Client: The target is the MD-2-related lipid-recognition domain-containing protein from the Culex pipiens complex.

Target sequence: MELFRWFFVLACIASVSLYEITIESLQPDPASDPTAFNLGTIRLSRKSRNSFRISGTYYMLRNLGNDARVVLEILQRDPISKSFNRLLLRKENPMCEYMDSERMFLPHLREVSNLPPAGVCPFPKINITVDDFEFNESMFPPIIPAGTYKLRSRVFEEERQIIGMEFVVSIR

Starting binder: QEEEEEEEEALLMGISRARFLQQVKGMKEMFKDSPEAQKLLEEIEKLAKENLVKAYQKLRKLFFQYYFEMNQ

The two are predicted to dock like this:
């Protein structure tokens, strides 16, 4: 008990994250086109202090090939104005290329949904049902600089935005 | 300009130098295979001796650019 218990306690302490992630919101970008995308019943919930989950069904209402472009932006909140006005990253990829190359979340999302596997192009018209997708520490890097960030993913056909999603995340 | 806003932001956030240095150390390990990232992190660490606010903002930009680019 003594040495064995102390080893177990030290192992538990060593597994504590060096930073805290709070997923504050998940919502569609206001400019989304409801004829192309509907967030449906997708909801973010907090099951415990460090457990965030997504479940529900969303609707891709038409096929999207590589003529559609995914734009990822990471913005930082100004602590004075509270607006997300500081661009940290803007990155743009064709839709199928993005869906094939993303490695942080999509592999895990495919395990709990009917999301098409990598290599399917065009991305199909489909109802995607997510059964309890959990954000966990292994998806995130060991260190993230402190701040409040908005991760905004938008999809464009030509110059028209058709899909938009926003995550607001606080790192402490 | 953007630099002035970065200085104000970090002051209002109450960022500690110790936490900043811990994050720099972690990012040096995370990006150990990138000599360019190592050089930038050393420059950011030197900048922090004179302007922690600006250094922290440069750290954020470095992180998101390198992490998301390396994972694509």
């Amino acid at each position: 008990m003594e040495l064995f218990r102390w080893f177990f306690v030290l192992a538990c302490i060593a597994s504590v994250s060096l930073y805290e992630i709070t997923i504050e919101s998940l919502q569609p970008d206001p400019a989304s086109d409801p004829t192309a995308f509907n967030l449906g019943t997708i909801r973010l919930s907090r099951k415990s202090r460090n457990s965030f989950r997504i479940s529900g069904t969303y609707y891709m209402l038409r096929n999207l090939g590589n003529d559609a472009r995914v734009v990822l932006e990471i913005l930082q909140r100004d602590p004075i104005s509270k607006s997300f006005n500081r661009l940290l990253l803007r990155k743009e990829n064709p839709m199928c290329e993005y869906m094939d190359s993303e490695r942080m979340f999509l592999p895990h999302l495919r395990e709990v949904s009917n999301l098409p596997p990598a290599g399917v192009c065009p991305f199909p018209k489909i109802n995607i049902t997510v059964d309890d997708f959990e954000f966990n520490e292994s998806m995130f890097p060991p260190i993230i600089p402190a701040g409040t960030y908005k991760l905004r993913s938008r999809v464009f056909e030509e110059e028209r935005q058709i899909i938009g999603m926003e995550f607001v995340v606080s790192i402490r | 300009q953007e630099e002035e806003e970065e200085e104000e932001e970090a002051l209002l956030m109450g960022i500690s130098r110790a936490r900043f240095l811990q994050q720099v150390k972690g990012m040096k390990e995370m990006f150990k295979d990138s000599p360019e990232a190592q050089k930038l992190l050393e420059e950011i660490e030197k900048l922090a001796k004179e302007n922690l606010v600006k250094a922290y903002q440069k750290l954020r930009k470095l992180f998101f650019q390198y992490y998301f680019e390396m994972n694509q």

Consultant: Structures and outcomes alike come from computer predictions, with nothing measured in a lab.

Client: The first mutant changes binder glutamine 23 to leucine and arginine 60 to glutamine. Gln23, in helix 2, lies against target Ile143 and Pro145 and hydrogen-bonds to Ile144's backbone. Arg60, in helix 4, touches target Gln76, Leu88, Pro145 and Tyr149, hydrogen-bonding to Tyr149 and Ala146's backbone. Does this help, hurt or do neither?

Consultant: It is predicted to help, and becomes the template. Leu23 keeps only Pro145, while Gln60 retains Pro145 and its predecessor's hydrogen bonds. Binder Tyr56 gains a bond to target Ala146's backbone, Phe63 reaches target Ile143, and Gln57 trades target Gln76 for Arg86. Leucine may suit the nonpolar proline, and the shorter glutamine may fit more easily, but their effects can't be separated.

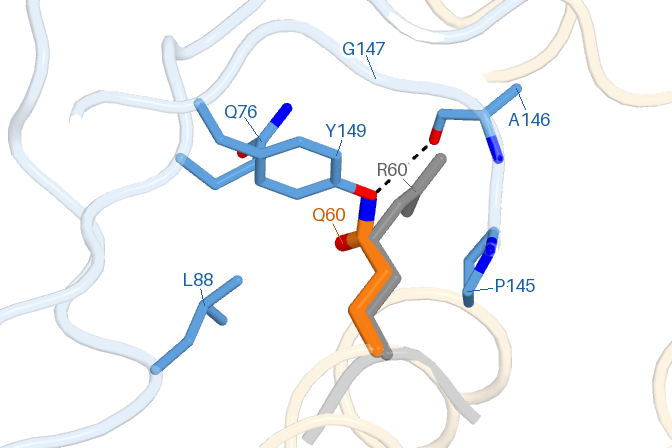
Arginine 60 to glutamine near target Gln76, Pro145, Ala146 and Tyr149, with the old side chain gray, the new one orange and target residues blue. The close-ups each come from a single predicted structure, whose polar contacts are dashed; the discussion ignores those that don't recur across predictions.

Client: I only have budget for predicted gains. Does methionine 30 to valine with glutamine 60 back to arginine qualify? Met30, in helix 2, rests on target Pro142 and Ile143; Gln60 holds target Pro145, Ala146 and Tyr149.

Consultant: It doesn't; predicted binding falls sharply, with no reliable docking. Valine may be too short to replace methionine, and arginine may undo the earlier gain. The starting binder docks with Arg60, though, so arginine isn't forbidden outright.

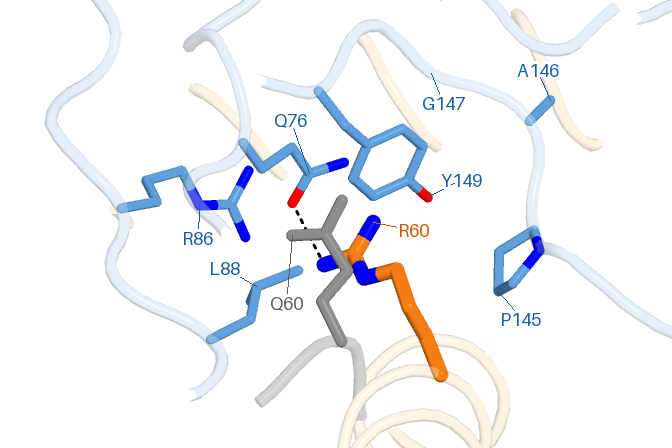
Glutamine 60 to arginine among target Gln76, Arg86, Pro145 and Tyr149.

Client: Take glycine 26 to phenylalanine, methionine 30 to phenylalanine and glutamate 69 to lysine. Gly26 grazes target Ile143, Met30 covers Pro142 and Ile143, and Glu69, in helix 4, brushes target Lys91. The predicted consequence?

Consultant: Decline. It is steep. Phe26 takes over target Pro142 and Ile143, while Phe30 and Lys69 make no lasting contact. Binder Leu12 gains target Ile80, but Phe63 loses Ile143. The added rings may crowd this target loop, and lysine could repel Lys91.

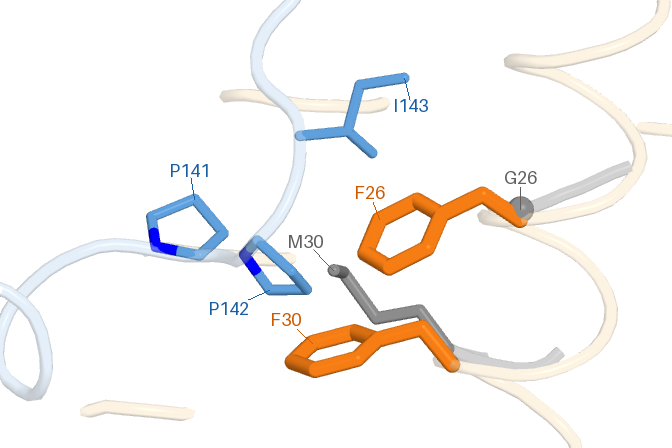
Glycine 26 and methionine 30, each to phenylalanine, beside target Pro141, Pro142 and Ile143.

Client: Glu9, in binder helix 1, touches target Ile80. Tyr56 lies on target Pro145 and bonds to Ala146's backbone. What's the expected outcome of glutamate 9 to leucine with tyrosine 56 to isoleucine?

Consultant: A large reduction, leaving the binder's placement uncertain. Isoleucine has neither a ring to lay against proline nor a hydroxyl for hydrogen bonding, which may explain it, though Leu9 could contribute.

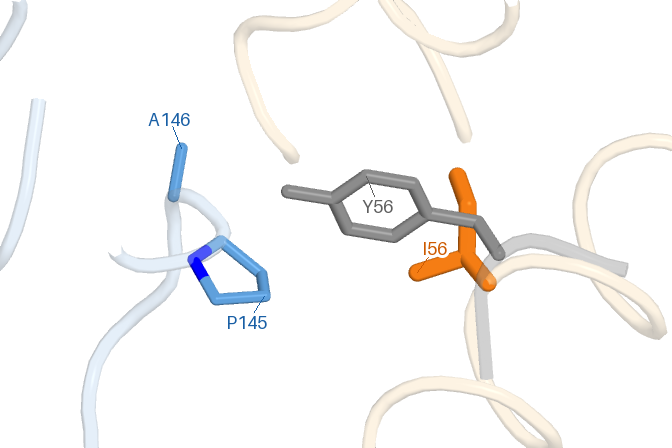
Tyrosine 56 to isoleucine, overlaid on the template's pose near target Pro145 and Ala146.

Client: Rate methionine 13 to leucine, phenylalanine 64 to arginine and phenylalanine 68 to tyrosine. Met13 touches target Pro79. On helix 4, Phe64 meets target Ile74, Leu88 and Tyr149, and Phe68 meets Leu72, Ile74, Leu89 and Met104.

Consultant: Together they hurt predicted binding badly, and no convincing complex forms. Both phenylalanines cover a greasy surface, mostly on the target's strands. Burying a charge there is probably costly, and a hydroxyl may be unwelcome too.

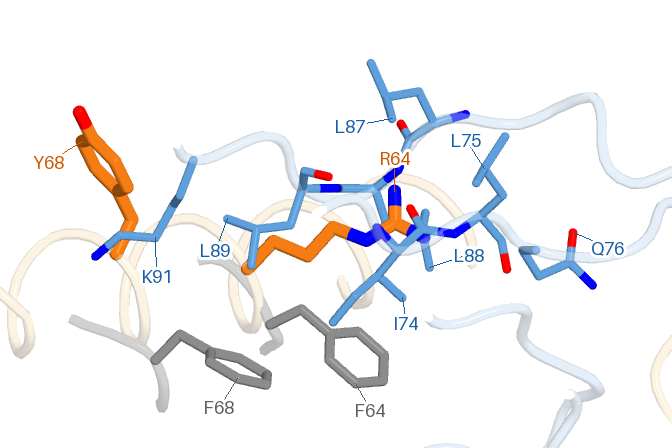
Phenylalanine 64 to arginine and phenylalanine 68 to tyrosine, overlaid on the template's pose by target Ile74, Leu88 and Leu89.

Client: Is tyrosine 56 to isoleucine with glutamine 60 to tyrosine worth my budget? Both original residues touch target Pro145 and bond to Ala146's backbone, and Gln60 also bonds to Tyr149.

Consultant: It isn't; expected binding drops heavily, without a dependable pose. Ile56 recurs in a steep loss, which raises suspicion without isolating it. A rigid ring at 60 may also be unable to reproduce glutamine's hydrogen bonds.

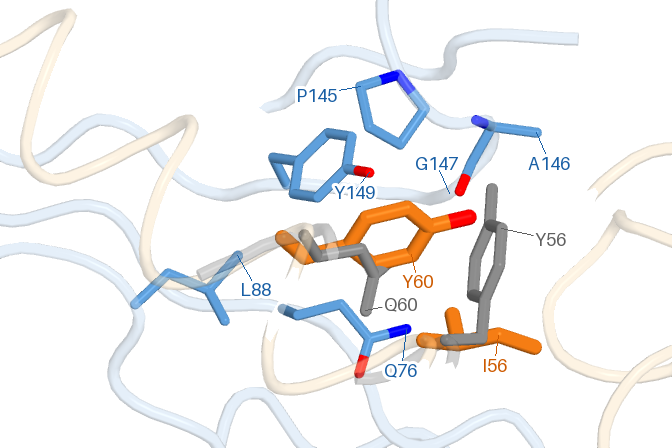
Glutamine 60 to tyrosine and tyrosine 56 to isoleucine, overlaid on the template's pose near target Pro145, Ala146 and Tyr149.

Client: Consider methionine 13 to tyrosine, phenylalanine 63 to leucine and phenylalanine 64 to valine. Met13 meets target Pro79, Phe63 spans target Pro141, Ile143, Ile144 and Pro145, and Phe64 covers Ile74, Leu88 and Tyr149. A verdict on the prediction?

Consultant: Decline. It is severe, and the binder finds no settled position. Leucine and valine are nonpolar but smaller, so this surface may need bulk as well as greasiness. Tyr13's share is unknown.

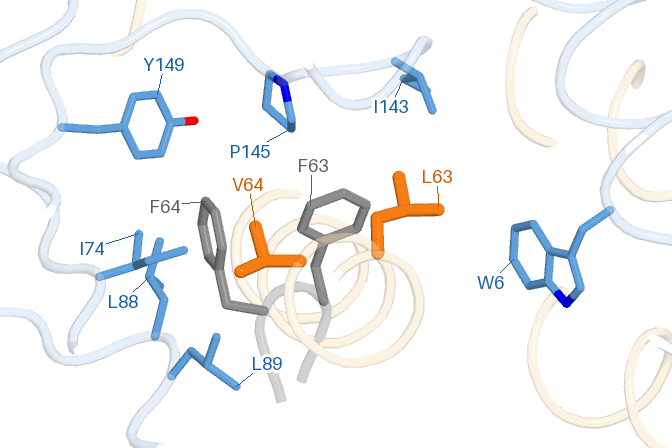
Phenylalanine 64 to valine and phenylalanine 63 to leucine near target Ile74, Leu88, Ile143, Pro145 and Tyr149.

Client: What's the modelled outcome of glutamate 9 to asparagine, tyrosine 67 to asparagine and asparagine 71 to serine? Glu9 touches target Ile80, Tyr67 rests on target Met104 and Pro141, and Asn71 skims target Ser101 and Arg103.

Consultant: A large reduction. Asn9 has no steady partner, Asn67 scarcely reaches Met104 and Pro141, and Ser71 hydrogen-bonds to target Asn93. That bond probably can't repay the loss of a broad ring against nonpolar side chains.

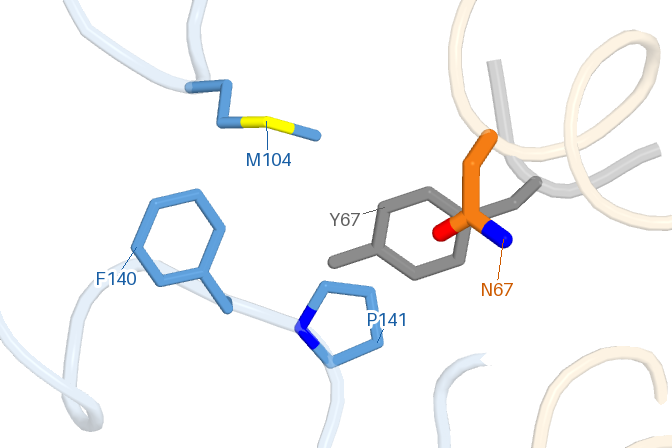
Tyrosine 67 to asparagine beside target Met104, Phe140 and Pro141.

Client: Rate glutamine 22 to alanine, leucine 40 to glutamine and tyrosine 66 to serine. They sit in binder helices 2, 3 and 4, and none consistently touches the target.

Consultant: They help in the prediction, and this mutant becomes the template. The new residues also stay off the target, so contacts don't explain the gain. An effect on the binder's own fold is possible.

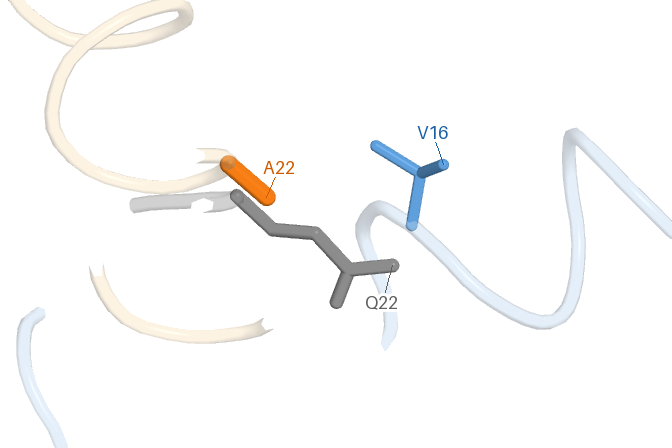
Glutamine 22 to alanine, with target Val16.

Client: Would glutamate 6 to glutamine, alanine 18 to glutamate and glutamine 65 to asparagine earn funding? Only Gln65, in helix 4, engages the target, hydrogen-bonding to Leu88's backbone.

Consultant: They wouldn't; predicted binding is flat, so the template stays. Asn65 keeps the bond and the others remain out of contact. Either amide seems able to reach that strand.

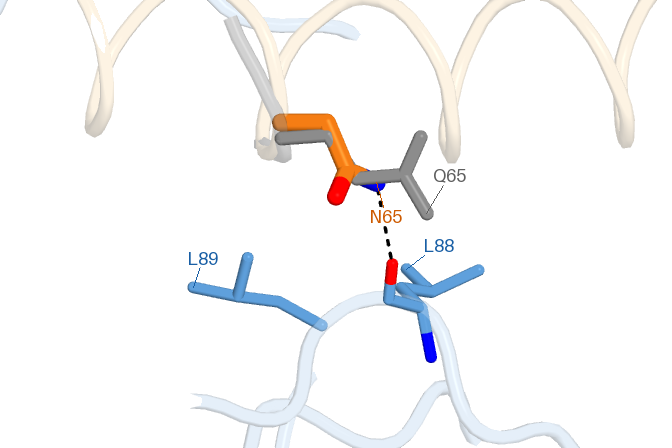
Glutamine 65 to asparagine beside target Leu88 and Leu89.

Client: Arg19, in binder helix 2, bonds to target Arg172's backbone. Gln60 touches target Pro145 and now bonds to Gln76 as well as Tyr149 and Ala146. What is predicted for arginine 19 to glutamine with glutamine 60 to glutamate?

Consultant: Decline. The fall is large, with no trustworthy docking. Glutamate has glutamine's shape but normally can't donate hydrogen bonds, and its charge is costly to bury. That could disrupt the network around position 60, although Gln19 may share the blame.

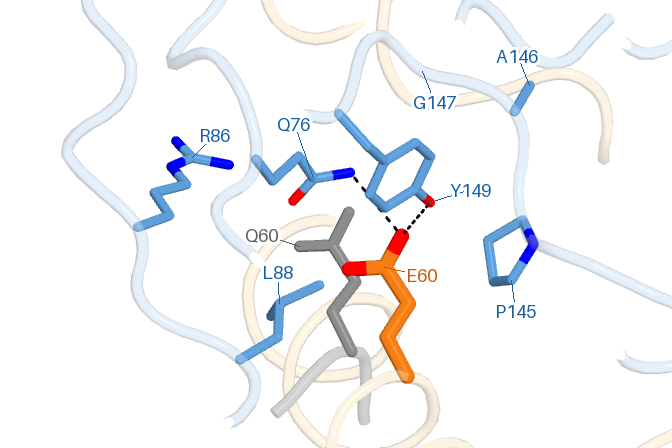
Glutamine 60 to glutamate among target Gln76, Pro145, Ala146 and Tyr149.

Client: What's the predicted outcome of glutamate 6 to glutamine, arginine 19 to lysine and lysine 54 to aspartate? Only Arg19 holds the target, through Arg172's backbone.

Consultant: No meaningful shift. None of the replacements makes steady contact, so the Arg172 bond appears dispensable. That points toward Glu60 in the previous mutant, though lysine keeps a charge that Gln19 lacks.

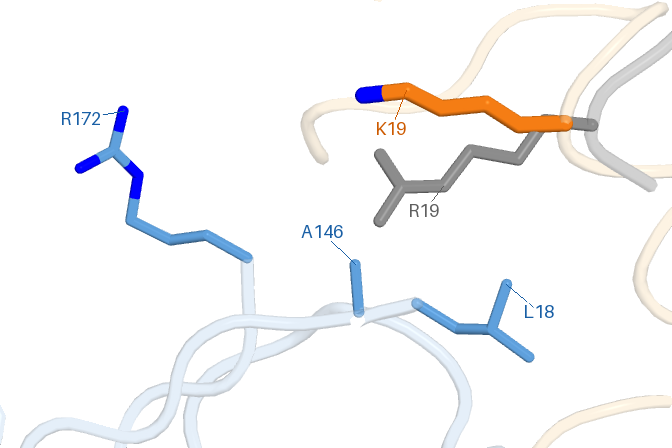
Arginine 19 to lysine near target Leu18, Ala146 and Arg172.

Client: Rate leucine 11 to serine with leucine 21 to alanine. These lie in binder helices 1 and 2, without stable target contacts.

Consultant: Neutral, as modelled, so neither is kept. Both positions stay off the target. Binder Arg19 loses its Arg172 bond and Tyr56 its packing against target Pro145, suggesting those particular contacts have some slack.

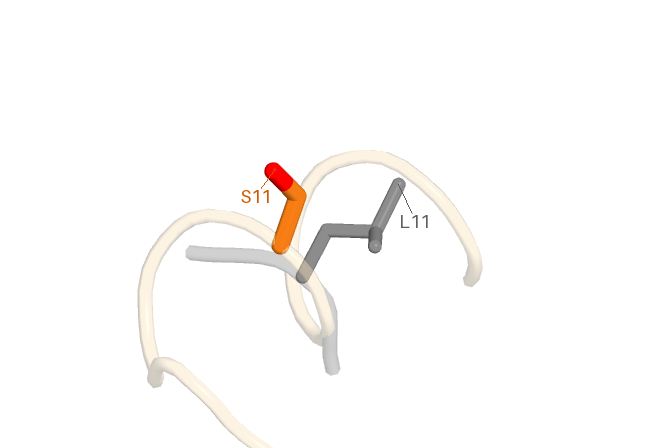
Leucine 11 to serine, with no target residue close enough to show.

Client: Does lysine 61 to valine with glutamine 65 to asparagine merit the budget? On helix 4, Lys61 leans on target Leu88 and Gln65 bonds to its backbone.

Consultant: It doesn't; computed binding is about level. Val61 still touches Leu88, Asn65 keeps the bond and adds target Leu89, and binder Gln60 reaches Leu88. Valine probably substitutes for lysine's nonpolar stem, but the extra contacts bring no evident benefit.

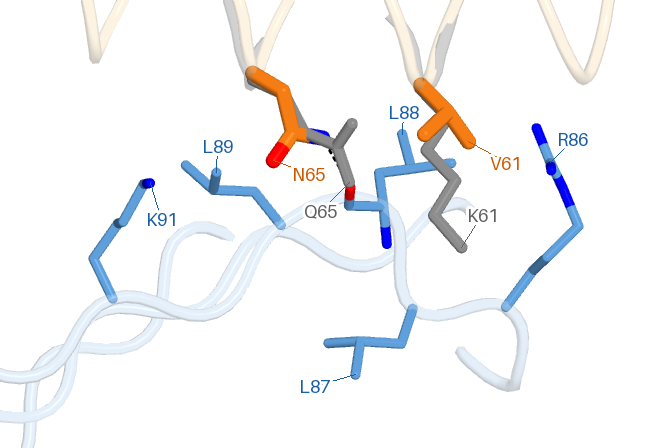
Glutamine 65 to asparagine and lysine 61 to valine along target Arg86, Leu88 and Leu89.

Client: Give me a one-word prediction for tyrosine 67 to glutamate with phenylalanine 68 to methionine. Tyr67 covers target Met104 and Pro141; Phe68 covers Leu72, Ile74, Leu89 and Met104.

Consultant: Decline. It is substantial, and no credible pose emerges. As with Asn67, a polar group replaces a ring on nonpolar ground, which is probably unfavorable. Flexible methionine may also fill Phe68's space poorly.

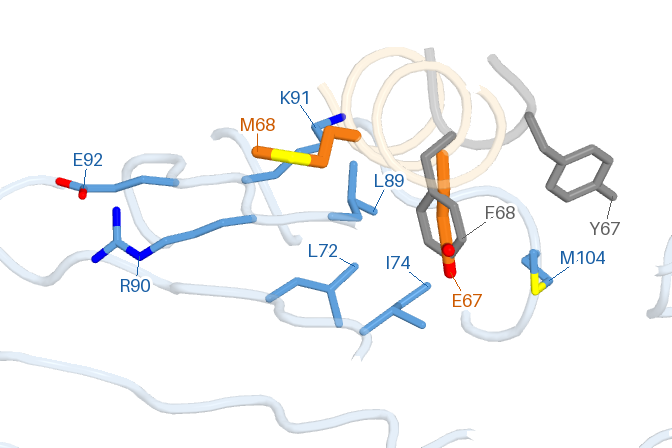
Phenylalanine 68 to methionine and tyrosine 67 to glutamate, overlaid on the template's pose near target Leu72, Ile74, Leu89 and Met104.

Client: Which design is best overall?

Consultant: The template carrying Ala22, Leu23, Gln40, Gln60 and Ser66. It is predicted to bind far better than the starting binder, with a confidently modelled interface.

Final sequence: QEEEEEEEEALLMGISRARFLALVKGMKEMFKDSPEAQKQLEEIEKLAKENLVKAYQKLQKLFFQSYFEMNQ

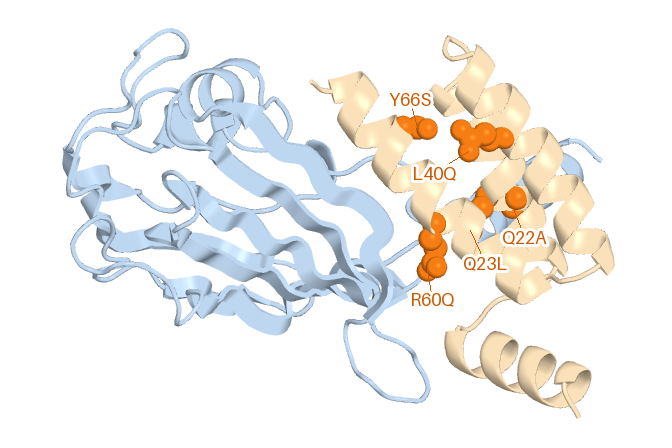
The final complex, with the target pale blue, the binder pale orange and side chains that differ from the start as orange spheres.

Client: What does this target want from a binder?

Consultant: The predictions favor large aromatic side chains along binder helix 4: Phe63 on the target's Pro141 to Pro145 loop, Phe64 and Phe68 on the nonpolar surface around Ile74, and Tyr67 against Met104 and Pro141. They favor a neutral amide at 60, bonding to target Gln76, Ala146 and Tyr149, with Tyr56 alongside. From helix 2, Leu23 and Met30 provide nonpolar cover for the same loop.

Binder position 65 accepts either amide, 61 tolerates valine, and Arg19's bond looks optional. The predictions argue against shrinking or charging the aromatic positions, replacing Gln60 with a charged or bulky residue, and crowding 26 and 30 with rings. Every mutant combines substitutions, so each single-position preference remains an inference.